Mutating a nanobody against a TlpA family protein

The target is a TlpA disulfide reductase family protein from Metabacillus fastidiosus: MKKIMTAFLFFTIMLSTEAQAFAENGEAIDFELNTIDGHSKKLSDYKEKIVILNFWTSWCEYCYEEMMELNALYHEADKTEVELLAINITSQERSEEDVRHFVRVNKMTFPVLLDKKGEVMKKYRILGIPTTIIIDEEGMIKKTMFGPVTKKVIEEEIKK

The starting binder is a 121-residue nanobody: QVQLQESGGGVVGPGGSLRLACAFSGRTSSILAVAWFRQTPGEERDFVAAISRRDPLTSYGDFVEGRFTITRDNAKNTVNLQMNFLKPEDTADYYCAAYVRVSEGRNAEYWGQGTQVTVSS

Here is the predicted structure of the unmutated complex.
């Protein structure tokens, strides 16, 4: 009786890097924040939609540059399928009035949520701003993008 | 390419202090943020602290509870972690990591080799 002696060891470049420090994977963590207009919103209110989280502050230069892209994205999005939540890191703002001024000047029409205690920023391990997180319809984090991104890049990630 | 090297680990008694440093080199202008993580054998890495390279944004893990302070010196390409009021539970390998922008929407992570912190009575 013969054996096949063919344990070919191919190719395993399984790079076993541990869990990546900055990339969030897995189920998005629920949160509840008030909008700048005083309405309470939970992430779980948006089940079965694609949710785009954008973390920002009023003093962030790249956040300012990104807002035209986000306005265009929100204007064109099918809001039955996609939601954009702009999460202001209010705990690191000089004042809430600076936030309101920024919103007014940039004509931000999408929901602006206030993370007054910095708890949502901490739960999501936001290491820098702007940061954009795409959450799929099942509530799973699909992509985390640090730095300014265009409407085109966000749309490409959604379609994957 | 970014290289990172930790230093400042050692042995200290409970309630003591240590200051860790992360020195980075290479294409450092593309670094967006630097973070500290820690790991004990058989456990996943725990987030300790992070600091943005360009903005004054900082964040800390829950267990830090005000005992640690992350700072940066961009002229020296270093990030420091001041650790005060150390407890035996803080015993771990401490790693710094850099989050680097490669292109729009695409980032890479670079890790140092780690420095051991031991808090013993």
């Amino acid at each position: 009786m013969k054996k096949i002696m063919t344990a070919f060891l191919f190719f395993t470049i399984m790079l076993s890097t541990e869990a990546q420090a900055f990339a969030e994977n897995g189920e998005a963590i629920d949160f509840e924040l008030n909008t700048i207009d005083g309405h309470s919103k939970k992430l779980s209110d948006y089940k079965e939609k694609i949710v785009i989280l954008n973390f920002w502050t009023s003093w962030c230069e790249y956040c300012y540059e990104e807002m035209m892209e986000l306005n265009a994205l929100y204007h064109e999005a099918d809001k039955t399928e996609v939601e954009l939540l702009a999460i202001n890191i209010t705990s690191q703002e000089r004042s809430e009035e600076d936030v309101r001024h920024f919103v007014r000047v940039n004509k931000m029409t999408f929901p602006v949520l206030l993370d007054k205690k910095g708890e949502v920023m901490k739960k999501y391990r936001i290491l820098g701003i702007p940061t954009t997180i795409i959450i799929d319809e099942e509530g799973m984090i699909k992509k985390t993008m640090f730095g300014p991104v265009t409407k085109k890049v966000i749309e490409e990630e959604i379609k994957k | 390419q970014v290289q990172l090297q930790e230093s400042g680990g050692g042995v200290v008694g409970p309630g003591g202090s240590l200051r860790l440093a992360c020195a980075f080199s290479g294409r450092t202008s593309s670094i967006l943020a630097v973070a500290w993580f820690r790991q004990t054998p058989g456990e996943e890495r725990d987030f300790v602290a992070a600091i943005s390279r360009r903005d004054p944004l900082t964040s800390y893990g829950d267990f830090v509870e005000g005992r640690f302070t992350i700072t940066r010196d961009n002229a020296k390409n270093t990030v420091n972690l001041q650790m005060n009021f150390l407890k035996p539970e803080d015993t771990a390998d401490y790693y710094c990591a850099a989050y680097v922008r490669v292109s729009e929407g695409r980032n890479a992570e670079y890790w140092g080799q780690g420095t051991q912190v031991t808090v013993s009575s």

The site consists largely of loops, with some helix and strand. The nanobody's CDR2 lies against target W59, Y62, Q92, M121 and the loop from L127 to I129. CDR1 meets target L127 and F146, while CDR3 reaches target F22, F146, V149, T150 and V153. Residues are numbered sequentially along each chain, without an antibody numbering scheme.

All structures and outcomes here come from computation, and no affinity has been measured. Every mutation is in the binder, and each variant is built from and compared with the best design so far, called the template.

1. A33->L + S52->H + P56->S is predicted to bind more weakly than the starting design. Leucine at 33 keeps alanine's contact with target F146 but loses target L127. Histidine at 52 reaches target I129, while serine at 56 gives up proline's packing against target W59. The binder shifts, and its A50 and E104 lose contacts too. The larger side chains may fit poorly here, though the three effects cannot be separated.

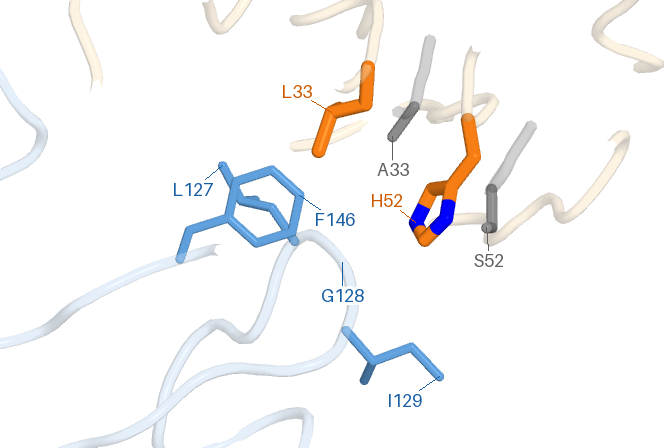
A33->L and S52->H are shown near target L127, G128, I129 and F146, with old side chains in gray, new ones in orange and target residues in blue. Dashes in these pictures mark polar contacts in a single prediction; only those that persist from model to model count as bonds in the text.

2. With L57->F, the nanobody is predicted to bind much more tightly, and this variant becomes the template. Leucine already touches target Q92, M121, G128 and I129. Phenylalanine keeps these and adds target W59, I89, I126 and L127, suggesting that its broad ring fills a mostly hydrophobic pocket more completely. As the pose adjusts, binder R54 gains a salt bridge to target E61, and binder D62 loses one to target K122.

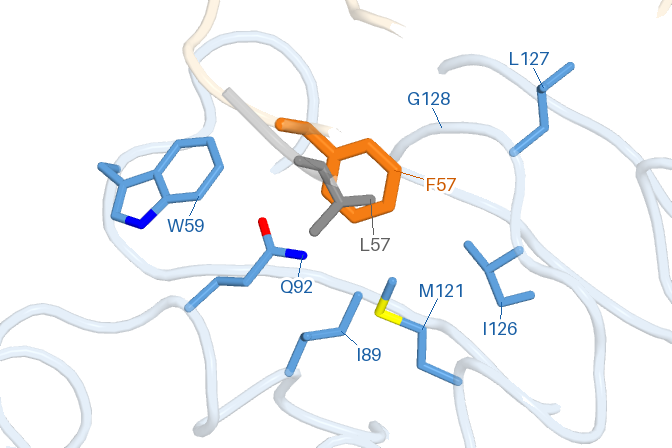
L57->F is shown among target W59, I89, Q92, M121 and I126 to G128.

3. Y99->S is predicted to be tolerated, with no clear gain, so the template keeps tyrosine. This CDR3 ring rests on target L127 and F146, and serine retains only the latter. The binder settles differently and picks up other contacts, including its R54 against target Y62 and its E104 against target V149, which may offset the loss.

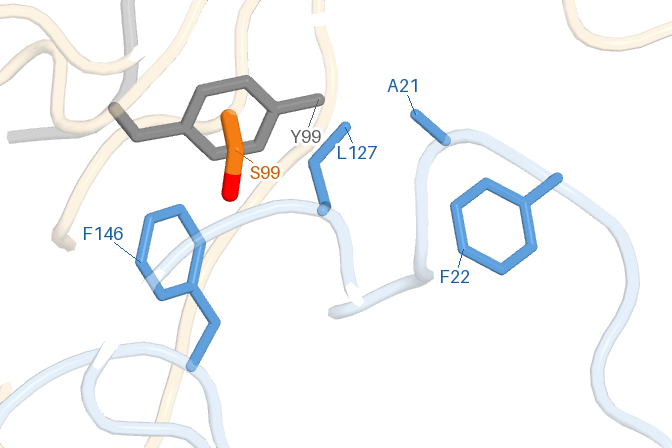
Y99->S is shown with target A21, F22, L127 and F146.

4. The pair D55->L + E104->I is predicted to be very damaging. Leucine at 55 still meets target W59 and adds target G128. In CDR3, isoleucine stays against target V153 but loses glutamate's packing and hydrogen bond with target T150. The pose moves, and the salt bridge from binder R54 to target E61 also disappears. Lost polar contacts may contribute, but neither mutation can be blamed alone.

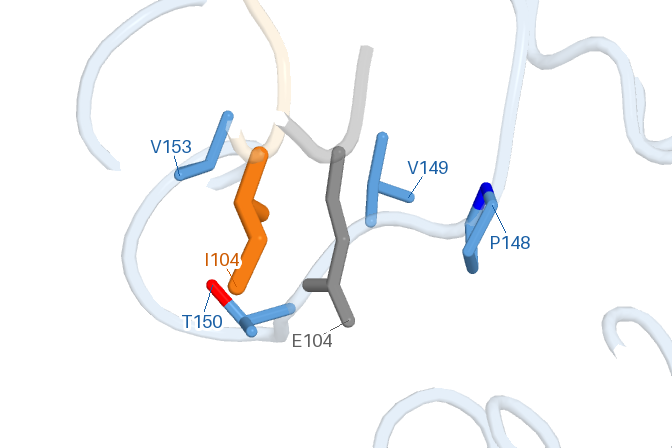
E104->I is shown near target P148, V149, T150 and V153, with the old binder laid onto the new pose.

5. On its own, P56->S leaves predicted binding about the same and is not carried forward. Proline sits against target W59, whereas serine only grazes target W59 and Q92, and the shifted binder loses its salt bridge to target E61. The proline thus seems dispensable. That points toward the other mutations as the trouble in variant 1, although the template has changed since then.

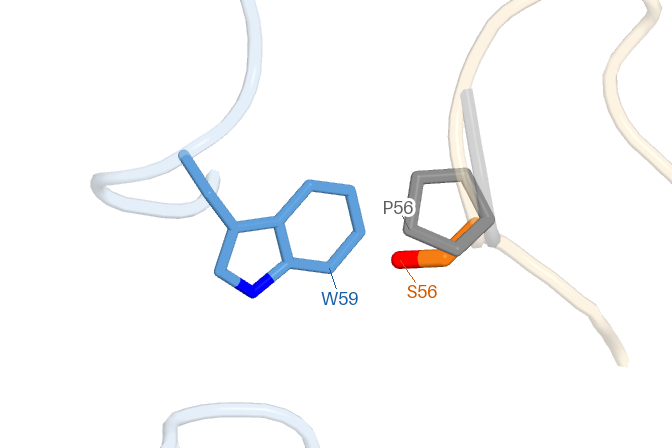
P56->S is shown beside target W59, with the old binder superimposed on the new pose.

6. R54->N + F57->L is predicted to bind more weakly. Short, neutral asparagine makes neither arginine's salt bridge to target E61 nor its hydrogen bond to target Y62. Returning to leucine at 57 gives up target I89, I126 and L127. Variant 2 suggests that removing the ring is costly, and any further cost from changing the arginine is unresolved.

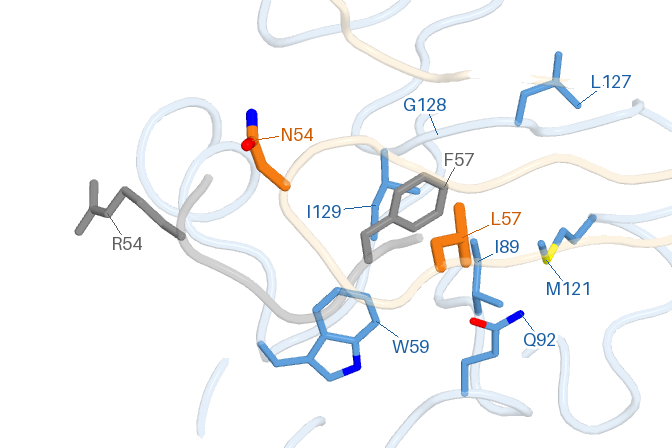
R54->N and F57->L are shown with target W59, I89, Q92, M121 and L127 to I129.

7. In CDR3, G105->D is predicted to be damaging. Glycine only brushes target M145, P148 and V149. Aspartate reaches target V153, but it also brings a negative charge close to target E157, and neighboring binder E104 loses its hold on target T150. Charge repulsion is a plausible cause, as is the loss of glycine's backbone freedom.

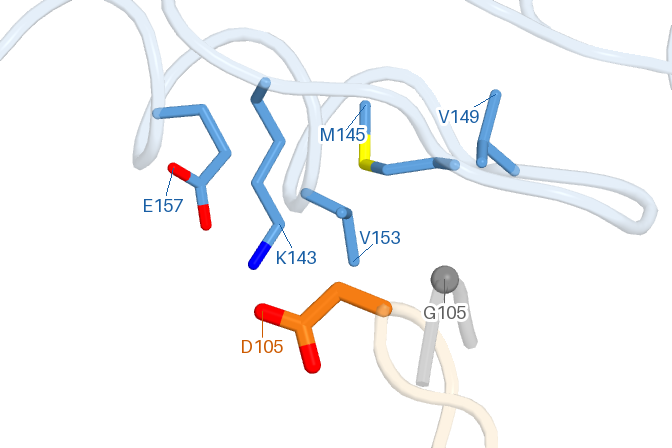
G105->D is shown near target K143, M145, V149, V153 and E157.

8. The N107->K variant is predicted to bind more weakly. Asparagine at this CDR3 position forms a hydrogen bond with the backbone of target F146. Lysine instead lies against target F22 and F146, and the binder shifts. The new packing apparently does not make up for the lost bond or for having to accommodate a long, charged side chain.

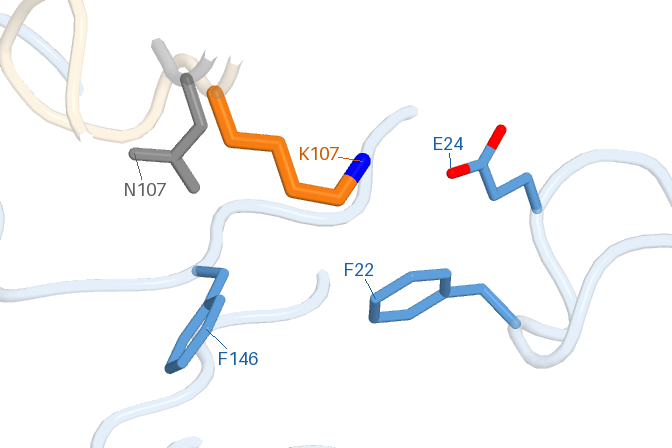
N107->K is shown with target F22, E24 and F146.

9. Together, A33->F + G105->L are predicted to be damaging. Phenylalanine at 33 adds target L127 and G128 to alanine's contact with target F146, and leucine at 105 reaches target V153. However, the pose changes, taking binder L32 off target F146 and binder Y99 off target L127. The added bulk seems to gain its contacts at the expense of existing ones.

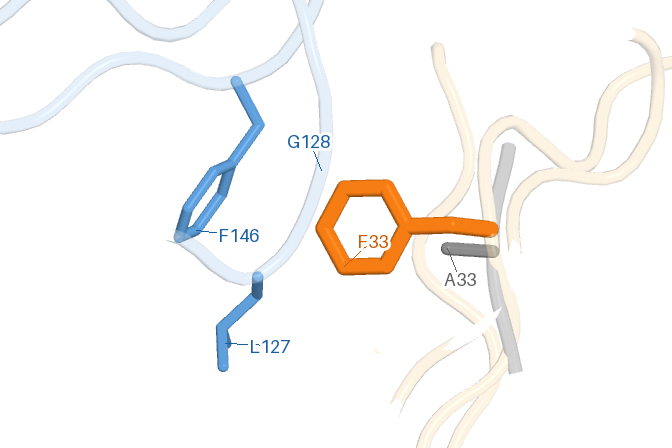
A33->F is shown beside target L127, G128 and F146.

10. With R54->I + D55->V, the nanobody is predicted to bind more weakly. Isoleucine leans on target Y62 but cannot reproduce arginine's hydrogen bond to it or the salt bridge to target E61. Valine touches target W59, as aspartate already does. This part of CDR2 may be better served by polar side chains, even though it faces aromatic rings.

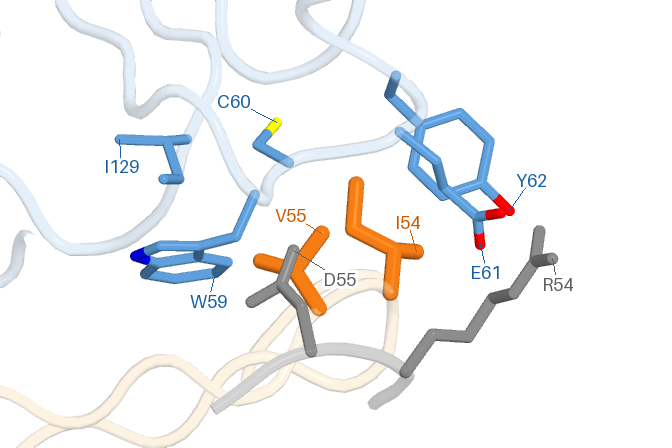
R54->I and D55->V are shown with target W59, C60, E61, Y62 and I129.

11. S59->L is predicted to be damaging. This CDR2 serine makes a hydrogen bond to the backbone of target I126, a residue that also lines the pocket for binder F57. Leucine trades that bond for packing against target M121, R125 and I126, and the binder moves. A small hydroxyl group probably suits the available backbone better than a larger nonpolar group does.

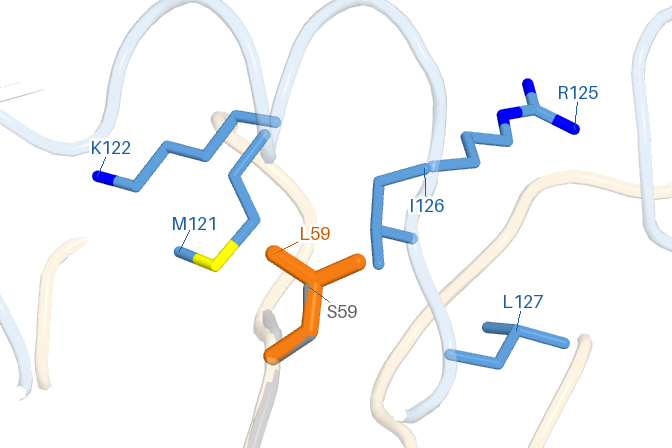
S59->L is shown near target M121, K122 and R125 to L127, with the old binder laid onto the new pose.

12. A50->E + F57->G + S59->V is predicted to bind far more weakly. No reliable arrangement of the complex emerges, so the new contacts are unknown. In the template, binder A50 touches target L127, binder F57 fills the pocket and binder S59 bonds to the backbone of target I126. Placing a charge beside that leucine while removing both ring and hydroxyl plausibly dismantles the core of the interface.

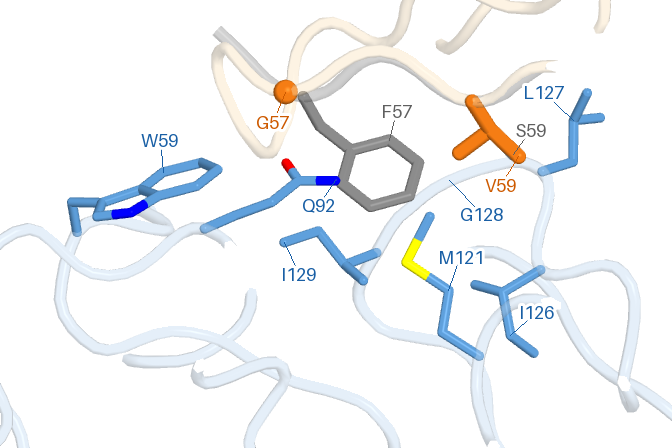
F57->G and S59->V are shown with target W59, Q92, M121 and I126 to I129, with the variant placed in the template's pose.

13. R101->L + N107->S is predicted to be advantageous, and both mutations join F57 in the template. Leucine keeps arginine's contact with target P148 and adds target Y62, two rings that suit a nonpolar partner. Serine loses asparagine's hydrogen bond to target F146, while binder G105 gains a backbone hydrogen bond with target P148. Binder R54 and E104 lose polar contacts, so those appear not to be essential. Neither mutation is tested alone, but the result hints that lysine's size or charge matters in variant 8, beyond the missing bond.

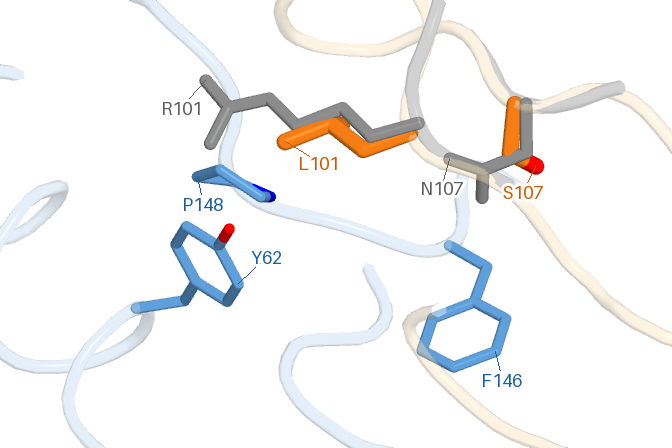
R101->L and N107->S are shown near target Y62, F146 and P148, with the old binder superimposed on the new pose.

14. The L32->F + E104->P + A108->R variant is predicted to bind more tightly and becomes the template. In CDR1, leucine touches target Y62 and F146, and phenylalanine extends this to target G128, I129, P130 and G147. The glycines probably let a flat ring lie close to the backbone. Proline at 104 keeps target T150 but leaves target P148 and V149, and arginine at 108 merely skims target T17 to A19, where alanine has no steady contact. Binder L101 moves from target P148 to target F146 and G147. The new ring makes the most visible change, though the gain belongs to the three mutations together.

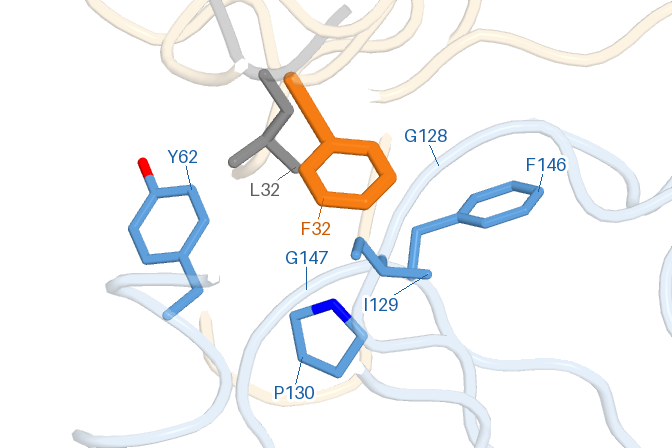
L32->F is shown among target Y62, G128, I129, P130, F146 and G147.

15. L101->T is predicted to be damaging, so leucine stays. It spans target Y62, F146 and G147, while the shorter, more polar threonine scarcely reaches target F146. Other packing goes too: binder F32 loses target Y62, binder F57 loses target W59 and binder P104 loses target T150. Leucine therefore appears to support the surrounding interface as well as making its own contacts.

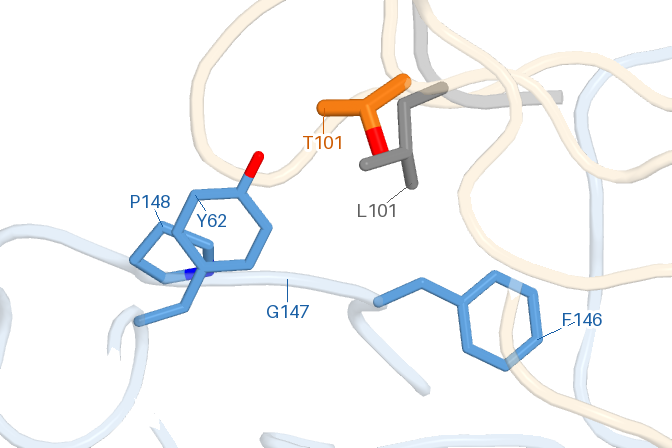
L101->T is shown with target Y62, F146, G147 and P148.

The best design overall is variant 14, which is predicted to bind much more tightly than the starting nanobody and has a confidently modelled interface. It carries L32->F + L57->F + R101->L + E104->P + N107->S + A108->R.

Its sequence is: QVQLQESGGGVVGPGGSLRLACAFSGRTSSIFAVAWFRQTPGEERDFVAAISRRDPFTSYGDFVEGRFTITRDNAKNTVNLQMNFLKPEDTADYYCAAYVLVSPGRSREYWGQGTQVTVSS

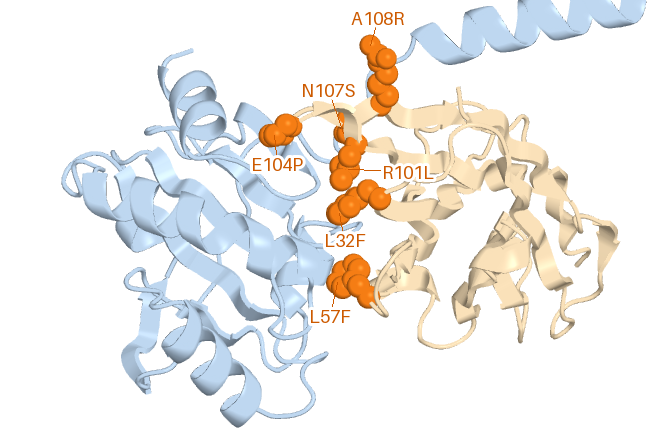
The whole final complex is shown with the target in pale blue, the binder in pale orange and side chains that differ from the start as orange spheres.

Against this target, the predictions most clearly favor an aromatic ring at binder position 57, in the pocket formed by target W59, I89, Q92, M121 and I126 to I129. They also favor hydrophobic cover over target Y62, F146 and G147, supplied by leucine at binder 101 and, on less direct evidence, phenylalanine at binder 32.

Around these anchors, they favor a small hydrogen-bonding side chain at binder 59, facing the backbone of target I126. Arginine at binder 54 also looks worth keeping, as it again engages target E61 and Y62 in the final model. Binder positions 56 and 99 each tolerate serine.

The predictions argue against a negative charge at binder 105 near target E157, lysine at binder 107 and nonpolar replacements for the polar residues of CDR2. Binder 33 and 105 seem best left small, though much of that evidence comes from combined mutations. Added bulk is favored where it fills available space and leaves the main anchors seated.